# Heavy and light chain mutations in an antibody Fv against an MmcQ-like protein

The target was an MmcQ-like protein from Bacteroidota.

Target sequence: MNIETFRGFCLTLPHTTEDMPFGEDFLVFRIANRIFALINLNRVPMSVSLKCEPERAIELREQYPDKIVAGYHLNKKHWNTVFLESLPEALIKEMVQHSYEQVLAKVPKKEREALGV

Starting Fv, numbered sequentially along each chain: VH: QVQLVESGGGVVRPGRSLRLSCAASGFTFSDYGMNWVRQAPGKGLEWVAYINPDSRLIYYRDSVKGRFTISRDDSKNTLYLQMNSLRTEDTAVYYCAREERFDVNGKAYYTRIDVWGLGTTVTVSS VL: DIVMTQSPLSLSVTPGEPASISCRSSQSLLDSEGYSSLDWYLQKPGHSPQLLIYLASRRYSGVPDRFSGSGSGTEYTLKISRVEAEDVGVYYCMQNDLFPLTFGQGTKLEIK

Predicted complex (target, then binder):
């Protein structure tokens, strides 16, 4: 999966916004102003950061060593760094959806209901 | 110390406009949602409007929707309420009130309105 | 809109005696995590409201332990174990479950 396809998929999720809060080096995707996906635009190989339930994050790292690793400078319990090349596109989409849901669960009920999510 | 101070109230005729301001101090304003709550003379509390920390979620009570606009300027630590087409039933003390977000069980976030301003009085009469 | 109904609307209490205020919601405030977003406020004469209880039963910081909240679903109660002179004012319940946020009518507490 390339950056353009990844960005396109993130933006299909309801009420997703994108911005560059750390200058031109990072693109982030948000729901209710909370980051659920982050791209380092200047890193090679291309990687993204996604939020994950802690037990599942460990399972993914064990199943895909060197392709899914603990988040660098992020809470390693809840964030994975995912290298987009050589992973199935369906798995990447599932991890994006999971990240979106993990972040959305932290939005108060009245706000989720007002947004229609 | 956390403080909220409202201003901009006054006496106006029906159909006119007022803009209320709420100056915040003693906390990181941009981290908090904000509310306007009003109280008509001798009456109870009535919620008016809400704006979340990033201004992307705004909600109004039905009776003010289309006439009132809530906004915030995080660089000035100030909440606003633009009140257009004022009616006599809008006569009240207007409070700004801070919404704190908190985690109870690690799974879901909740809120509480924890700090209130002193209020500013709006009187709409002919 | 969720309608909040308080009773009684006025309460006169001898100092040192208990007080109890009821609040009913037109629909359940209970969420999937087992919490009810029902808050209690006190407005002392000439003052702005202050938070006493949140999530039906949790005491806000600095609130004396003679104040307690209970209830779930559609019925909630605020209790004061021993009323003091400083407790005079109007008590409001508020649902914080869905927009628009809505208050009860208020219960005025007076000392006999």
């Amino acid at each position: 999966m390339n950056i353009e396809t990844f960005r396109g998929f993130c933006l299909t999720l309801p009420h997703t916004t994108e911005d560059m809060p750390f200058g031109e080096d990072f693109l982030v995707f948000r729901i209710a102003n909370r980051i659920f996906a982050l791209i380092n635009l200047n890193r090679v190989p291309m990687s993204v950061s996604l939020k994950c339930e802690p037990e599942r994050a460990i399972e993914l790292r064990e199943q895909y060593p060197d392709k899914i690793v603990a988040g660098y400078h992020l809470n390693k319990k809840h964030w994975n760094t995912v290298f987009l090349e050589s992973l199935p596109e369906a798995l990447i989409k599932e991890m994006v959806q999971h990240s979106y849901e993990q972040v959305l669960a932290k939005v108060p009920k009245k706000e989720r209901e007002a947004l229609g999510v | 110390q956390v403080q909220l101070v409202e201003s901009g109230g006054g006496v106006v005729r029906p159909g006119r406009s007022l803009r209320l301001s709420c100056a915040a101090s003693g906390f990181t304003f941009s981290d908090y949602g904000m509310n306007w709550v009003r109280q008509a003379p001798g009456k109870g509390l009535e919620w008016v409007a809400y704006i979340n920390p990033d201004s992307r979620l705004i909600y109004y009570r039905d009776s003010v929707k289309g006439r009132f606009t809530i906004s915030r300027d995080d660089s000035k630590n100030t909440l606003y309420l633009q009140m257009n087409s004022l009616r006599t039933e809008d006569t009240a003390v207007y409070y700004c009130a801070r919404e704190e977000r908190f985690d109870v069980n690690g799974k879901a976030y909740y809120t509480r309105i924890d700090v209130w301003g002193l209020g500013t009085t709006v009187t709409v009469s002919s | 809109d969720i309608v909040m109904t308080q009773s009684p609307l006025s309460l006169s209490v001898t100092p040192g005696e208990p007080a109890s205020i009821s609040c009913r919601s037109s629909q359940s405030l209970l969420d999937s995590e087992g919490y009810s977003s029902l808050d209690w406020y006190l407005q002392k004469p000439g003052h702005s409201p202050q938070l006493l209880i949140y999530l039906a039963s949790r005491r806000y910081s600095g609130v004396p332990d003679r104040f307690s909240g209970s209830g779930s679903g559609t019925e909630y109660t605020l209790k004061i174990s021993r009323v003091e002179a400083e407790d005079v004012g109007v008590y409001y319940c508020m649902q914080n479950d869905l927009f628009p946020l809505t208050f009860g009518q208020g219960t005025k507490l007076e000392i006999k």

All structures and effects on binding described here were predicted by computer, and none was measured in an experiment.

## Step 1: heavy G33K and heavy Y109D

Heavy G33K with heavy Y109D was predicted to boost binding greatly. In CDR-H1, heavy G33 had made no lasting contact, whereas the lysine formed a salt bridge with target E111. In CDR-H3, heavy Y109 had rested against target K106 and P108. The aspartate still touched P108, and added salt bridges with target R34 and K106 and a main-chain hydrogen bond with K106. Meanwhile, heavy R101 lost its salt bridge with target E111.

Both new side chains met opposite charges, which probably helped, although their shares could not be separated. This variant became the best design so far.

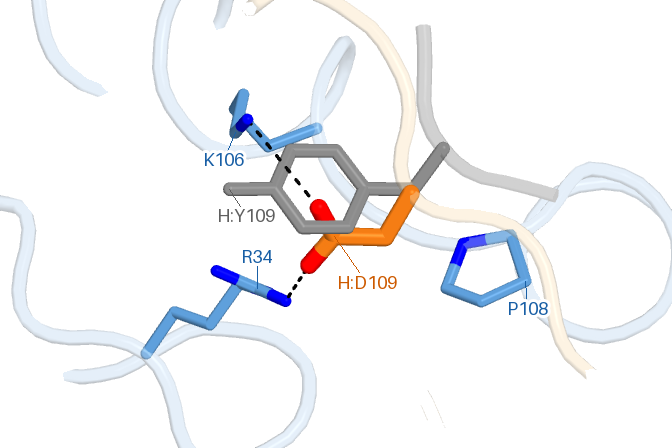
Heavy Y109D beside target R34, K106 and P108, with the old side chain in gray, the new one in orange and target residues in blue. Only one of the repeated predictions is pictured each time, with dashes for its possible hydrogen bonds; a bond that most other predictions lack is treated as absent in the text.

## Step 2: heavy Y50F and light N96V

Predicted affinity decreased sharply with heavy Y50F and light N96V. Heavy Y50 in CDR-H2 had hydrogen-bonded to target E111, and light N96 in CDR-L3 to target K110. Phenylalanine and valine lack the polar groups for those bonds, a plausible cause, but the variant could not be placed reliably on the target. Neither mutation was kept.

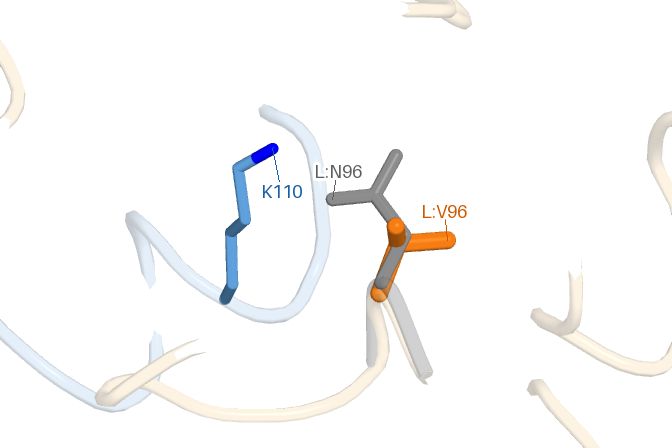
Light N96V near target K110, with the variant laid onto the earlier design's pose.

## Step 3: heavy P53Q and heavy R101E

The variant carrying heavy P53Q and heavy R101E was a better predicted binder. Heavy R101 in CDR-H3 had held a positive charge close to target R34, and glutamate turned that encounter into a salt bridge. Heavy position 53 in CDR-H2 only grazed target N33, before and after. The charge reversal therefore seemed the likelier source of the gain. Both mutations were carried forward.

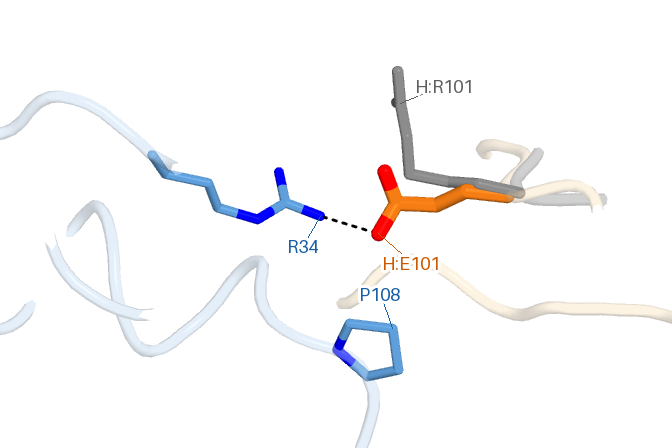
Heavy R101E with target R34 and P108.

## Step 4: heavy D109G and heavy T111G

With heavy D109G and heavy T111G in CDR-H3, the Fv was predicted to bind worse than the best design so far. Heavy G109 retained the main-chain hydrogen bond with target K106 but lost the salt bridges with R34 and K106. Heavy T111 had leaned on target P108 and hydrogen-bonded to K110, while glycine made no consistent contact. These losses, perhaps with a more flexible loop, could explain the decline. The pair was set aside.

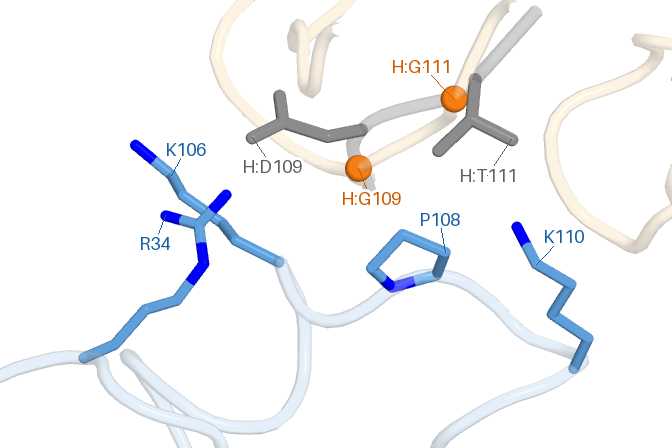
Heavy D109G and T111G with target R34, K106, P108 and K110.

## Step 5: heavy Q53Y and light N96G

Heavy Q53Y and light N96G were together predicted to diminish binding severely. Heavy Q53 had only brushed target N33, whereas light N96 had supplied a hydrogen bond to target K110. No dependable model of the new complex emerged. The loss of light N96, shared with step 2, was a suspect, though the bulky tyrosine may also have mattered. Both mutations were dropped.

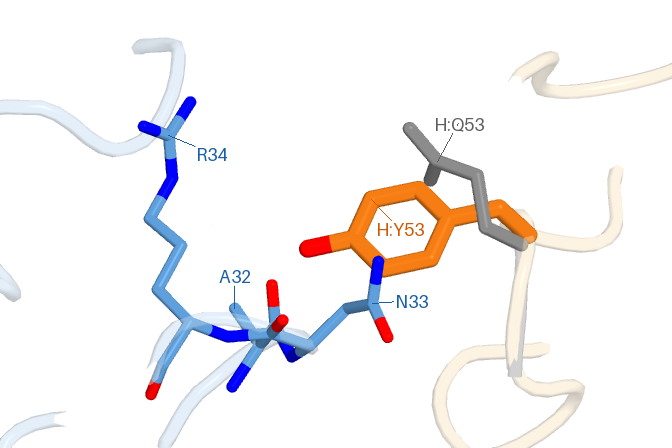
Heavy Q53Y near target A32, N33 and R34, with the variant superimposed on the earlier design's pose.

## Step 6: heavy R56S and heavy Y59M

Predicted affinity increased with heavy R56S and heavy Y59M, both in CDR-H2. The arginine had lain against target T17, while the small serine only skimmed T17, A32 and N33. Methionine took over the tyrosine's contact with target A114. Nearby, heavy Q53 settled against target N33, and heavy L57 exchanged a contact with target A32 for one with A114.

Less bulk may have let the loop fit more comfortably, but the contacts offered no clear cause. The variant became the best design so far.

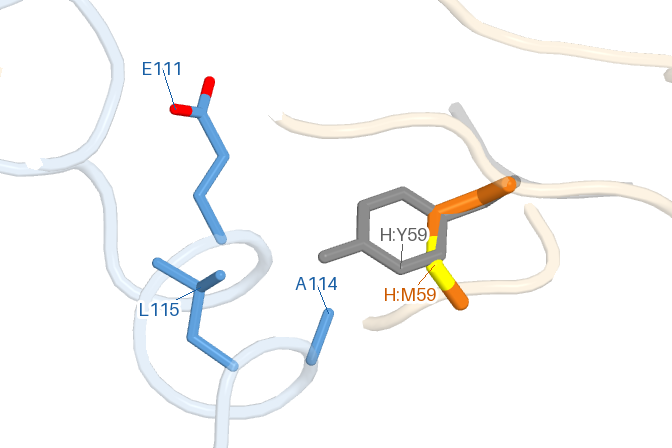
Heavy Y59M with target E111, A114 and L115.

## Step 7: heavy K33R and heavy N52D

Heavy K33R plus heavy N52D gave a much poorer predicted binder. Arginine preserved the salt bridge with target E111 but also brought its charge close to target R34. Heavy N52 in CDR-H2 had lightly touched target A32 and N33, and the aspartate found no stable partner. Repulsion from target R34 and an acid left unpaired across the interface were both possible costs. The pair was not retained.

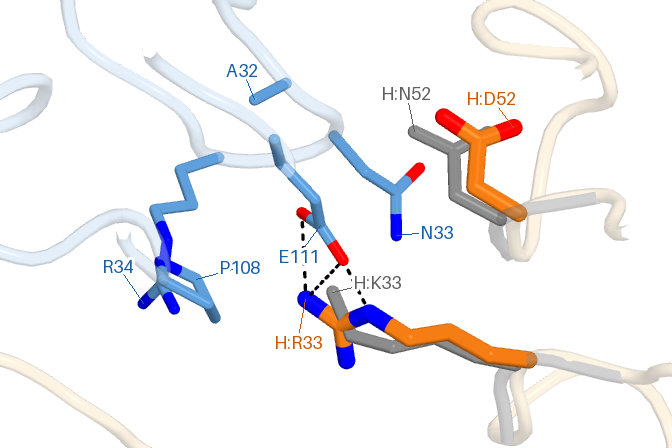
Heavy K33R and N52D with target A32, N33, R34, P108 and E111.

## Step 8: heavy Q53N and heavy T111D

The Fv with heavy Q53N and heavy T111D was predicted to bind far worse. Asparagine touched target N33 as glutamine had. Heavy D111 stayed against target P108 and replaced the threonine's hydrogen bond to K110 with a salt bridge, but it also sat near the negative target E111. With heavy E99 and E101 already nearby, another acid may have cost more than its salt bridge returned. The best design so far was unchanged.

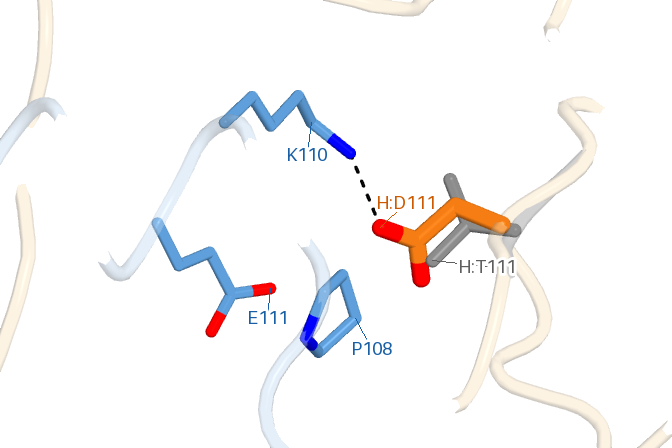
Heavy T111D with target P108, K110 and E111.

## Step 9: heavy K33G and light F99P

After heavy K33G and light F99P, predicted affinity decreased steeply. Heavy K33 had paired with target E111, and light F99 in CDR-L3 had lain across target K110 and E111. Glycine cannot form a salt bridge, and proline removes the aromatic ring while constraining the backbone. The modelled complex was too uncertain to show which mattered more, and the variant was discarded.

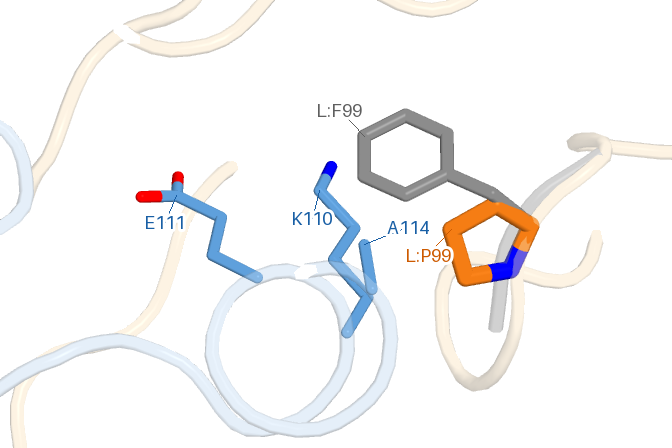
Light F99P near target K110, E111 and A114, with the variant overlaid on the earlier design's pose.

## Step 10: heavy S56Y and light D97E

Heavy S56Y with light D97E was predicted to diminish binding greatly. Unlike the serine, heavy Y56 pressed against target A32, N33 and L115 and hydrogen-bonded to the A32 backbone. Light E97 in CDR-L3 kept the aspartate's salt bridge with target K109 and added a main-chain hydrogen bond with K110.

However, heavy Q53 lost its contact with target N33, and heavy L57 its contact with target L115. The tyrosine may have displaced its neighbors, though the contacts did not readily explain so large a decline. Neither mutation went forward.

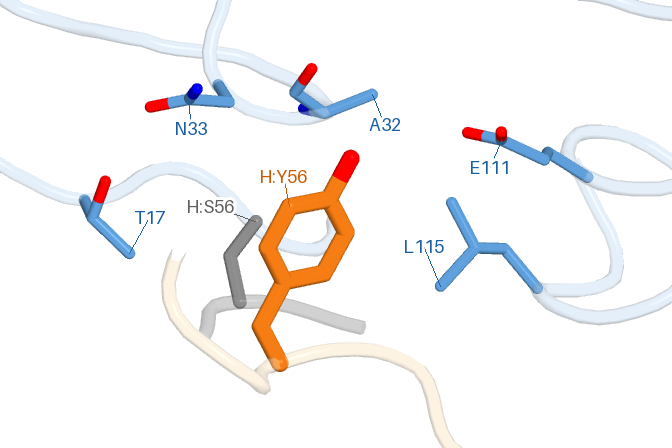
Heavy S56Y with target T17, A32, N33, E111 and L115.

## Step 11: heavy L57D and light F99W

Combining heavy L57D and light F99W produced a far poorer predicted binder. Heavy L57 in CDR-H2 had nestled against target E111, A114 and L115, a partly nonpolar helix surface where aspartate would probably lose packing and be repelled by E111. Tryptophan might also have been too large for the place light F99 held against target K110 and E111. Without a trustworthy pose, both ideas remained inferences. The pair was dropped.

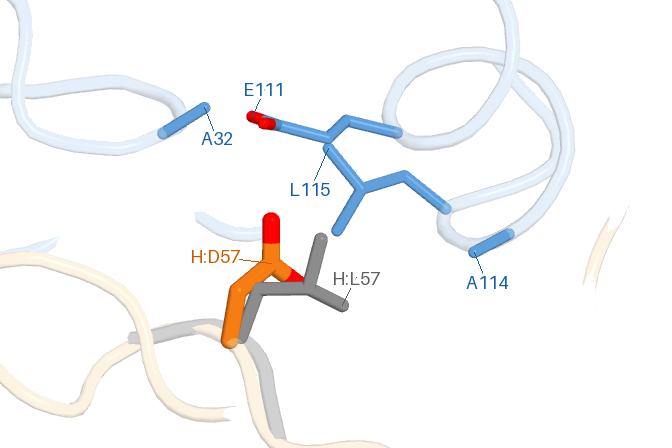
Heavy L57D near target A32, E111, A114 and L115, with the variant laid onto the earlier design's pose.

## Step 12: heavy K33E and heavy E99W

With heavy K33E and heavy E99W, the design was predicted to bind much worse. Heavy K33 had formed a salt bridge with target E111, and heavy E99 in CDR-H3 another with target K110. In that arrangement, the mutations would set an acid against E111 and a bulky neutral ring against K110. This mismatch was a likely cause, although the variant's position on the target remained unresolved. Neither mutation was kept.

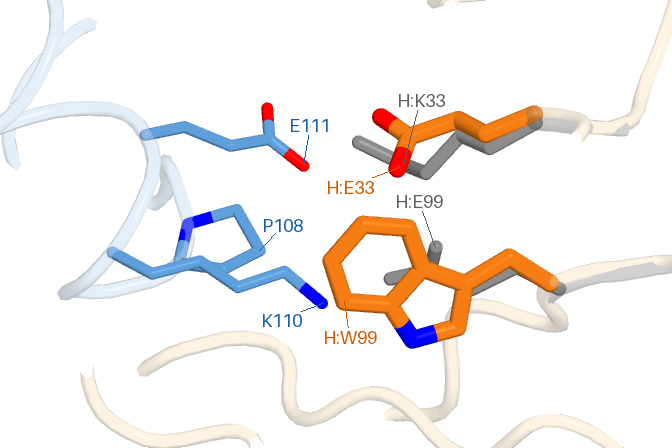
Heavy E99W and K33E near target P108, K110 and E111, with the variant superimposed on the earlier design's pose.

## Step 13: heavy Q53P and heavy A108I

Heavy Q53P and heavy A108I left predicted affinity about the same. Proline touched target N33 as glutamine had, supporting the idea that heavy R101E mattered more in step 3. In CDR-H3, isoleucine, like alanine, only skirted target A105, K106, V107 and R112, and it also grazed P108. Heavy D103 and K107 lost their bonds to target K106, while heavy D109 gained contact with target P108, possibly in compensation. The best design so far stayed in place.

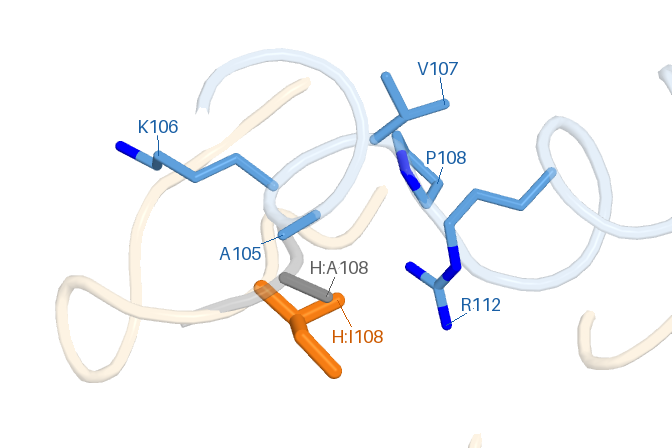
Heavy A108I with target A105, K106, V107, P108 and R112.

## Step 14: heavy L57M and heavy D109W

Heavy L57M with heavy D109W was predicted to diminish binding. Methionine covered target E111, A114 and L115 just as leucine had. Tryptophan spread over target R34, K106 and P108 and kept the main-chain hydrogen bond, but gave up the aspartate's salt bridges. Alongside steps 1 and 4, this suggested that negative charge suited this basic patch better than bulk. The variant was set aside.

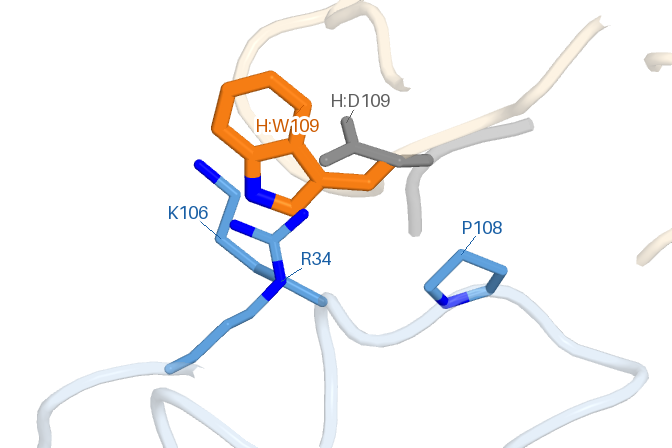
Heavy D109W with target R34, K106 and P108.

## Step 15: heavy N52S and light L101W

Predicted affinity decreased markedly with heavy N52S and light L101W. Serine lost the asparagine's faint contact with target A32 and N33. In CDR-L3, light L101 had scarcely reached target K110, whereas tryptophan pressed against it. The hydrogen bond from light N96 to target K110 disappeared, as did the contact of light F99 with target E111, so the large ring may have crowded this site. Both mutations were discarded.

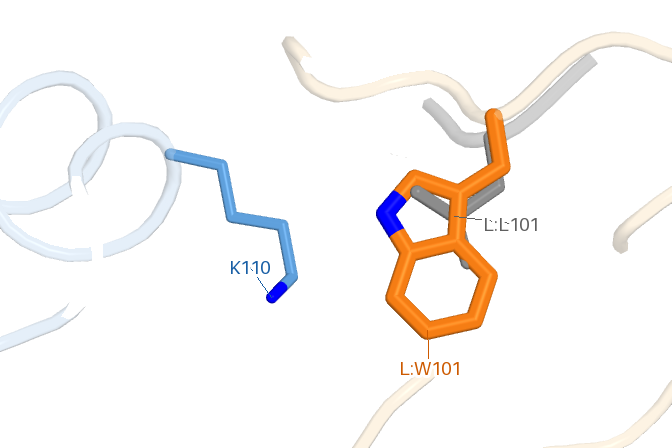
Light L101W with target K110.

## Step 16: heavy S56Y and heavy G106Y

Heavy S56Y and heavy G106Y made the Fv a much poorer predicted binder. Heavy Y56 again lay against target A32, N33 and L115, and heavy Q53 again lost contact with N33. In CDR-H3, heavy G106 had just brushed target K106, but the tyrosine met target P54 and H78, outside the usual site. The added bulk may have shifted the loops or the whole Fv. The pair was not carried forward.

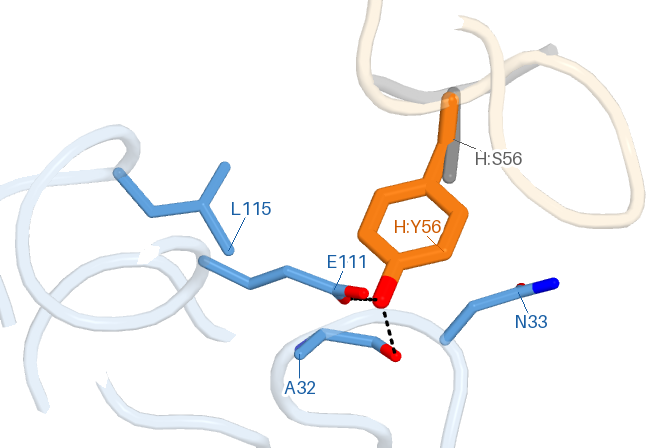
Heavy S56Y near target A32, N33, E111 and L115, with the old binder laid onto the new pose.

## Step 17: heavy K33L and heavy A108I

The variant with heavy K33L and heavy A108I was predicted to bind about as well as the best design so far. Leucine gave up the salt bridge and hardly reached target E111, while heavy I108 remained peripheral, as in step 13. New contacts of heavy Y50 with target E111, heavy D109 with target P108 and light F99 with target A114 may have compensated. The heavy K33 salt bridge thus appeared dispensable in this setting. The mutations were not adopted.

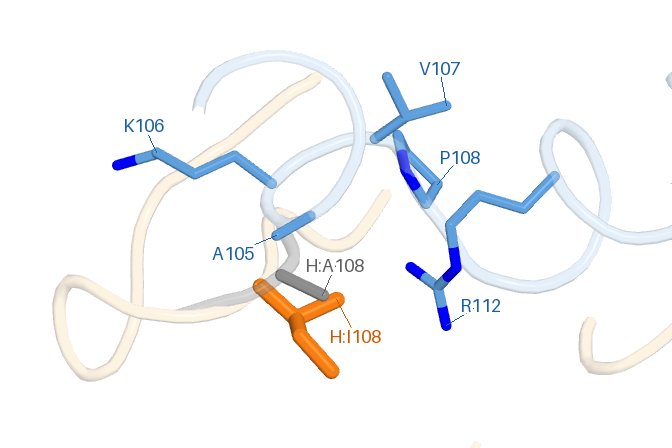
Heavy A108I beside target A105, K106, V107, P108 and R112.

## The best design overall

The design from step 6 ranked highest and was predicted to bind far better than the start, with a confidently modelled interface. It carried heavy G33K, P53Q, R56S, Y59M, R101E and Y109D, with the light chain unchanged.

Final sequence: VH: QVQLVESGGGVVRPGRSLRLSCAASGFTFSDYKMNWVRQAPGKGLEWVAYINQDSSLIMYRDSVKGRFTISRDDSKNTLYLQMNSLRTEDTAVYYCAREEEFDVNGKADYTRIDVWGLGTTVTVSS VL: DIVMTQSPLSLSVTPGEPASISCRSSQSLLDSEGYSSLDWYLQKPGHSPQLLIYLASRRYSGVPDRFSGSGSGTEYTLKISRVEAEDVGVYYCMQNDLFPLTFGQGTKLEIK

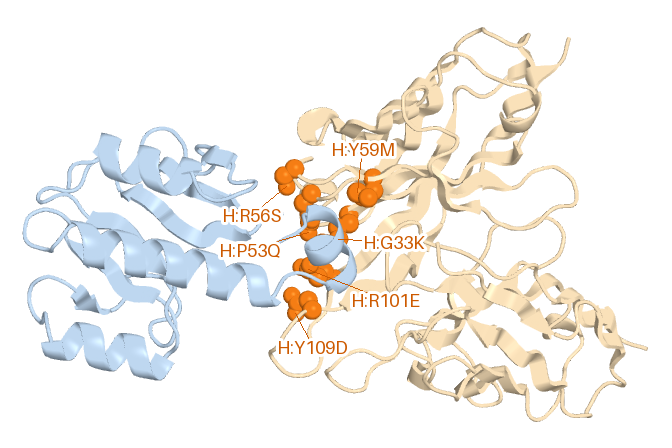
The whole final complex, with the target in pale blue, the binder in pale orange and side chains that differ from the start as orange spheres.

## What this target wants from a binder

The predictions favored acids facing the target's basic residues: heavy E101 at R34, heavy D109 at R34 and K106, heavy D103 at K106, heavy E99 at K110 and light D97 at K109. Around target K110 and E111, they also favored neutral hydrogen-bonding side chains at heavy Y50, heavy T111 and light N96, with the ring of light F99 alongside. Nonpolar heavy L57 and M59 covered the target helix around A114. Lysine at heavy 33 paired with target E111, although a leucine variant fared similarly.

Because mutations came in pairs, these preferences remained inferences. The predictions disfavored variants with arginine or glutamate at heavy 33, aspartate at heavy 57 or 111, or a replacement for heavy N52, heavy D109, light N96 or light F99. They also favored keeping large aromatic rings out of heavy 56, heavy 106 and light 101, where added contact came with much lower predicted affinity.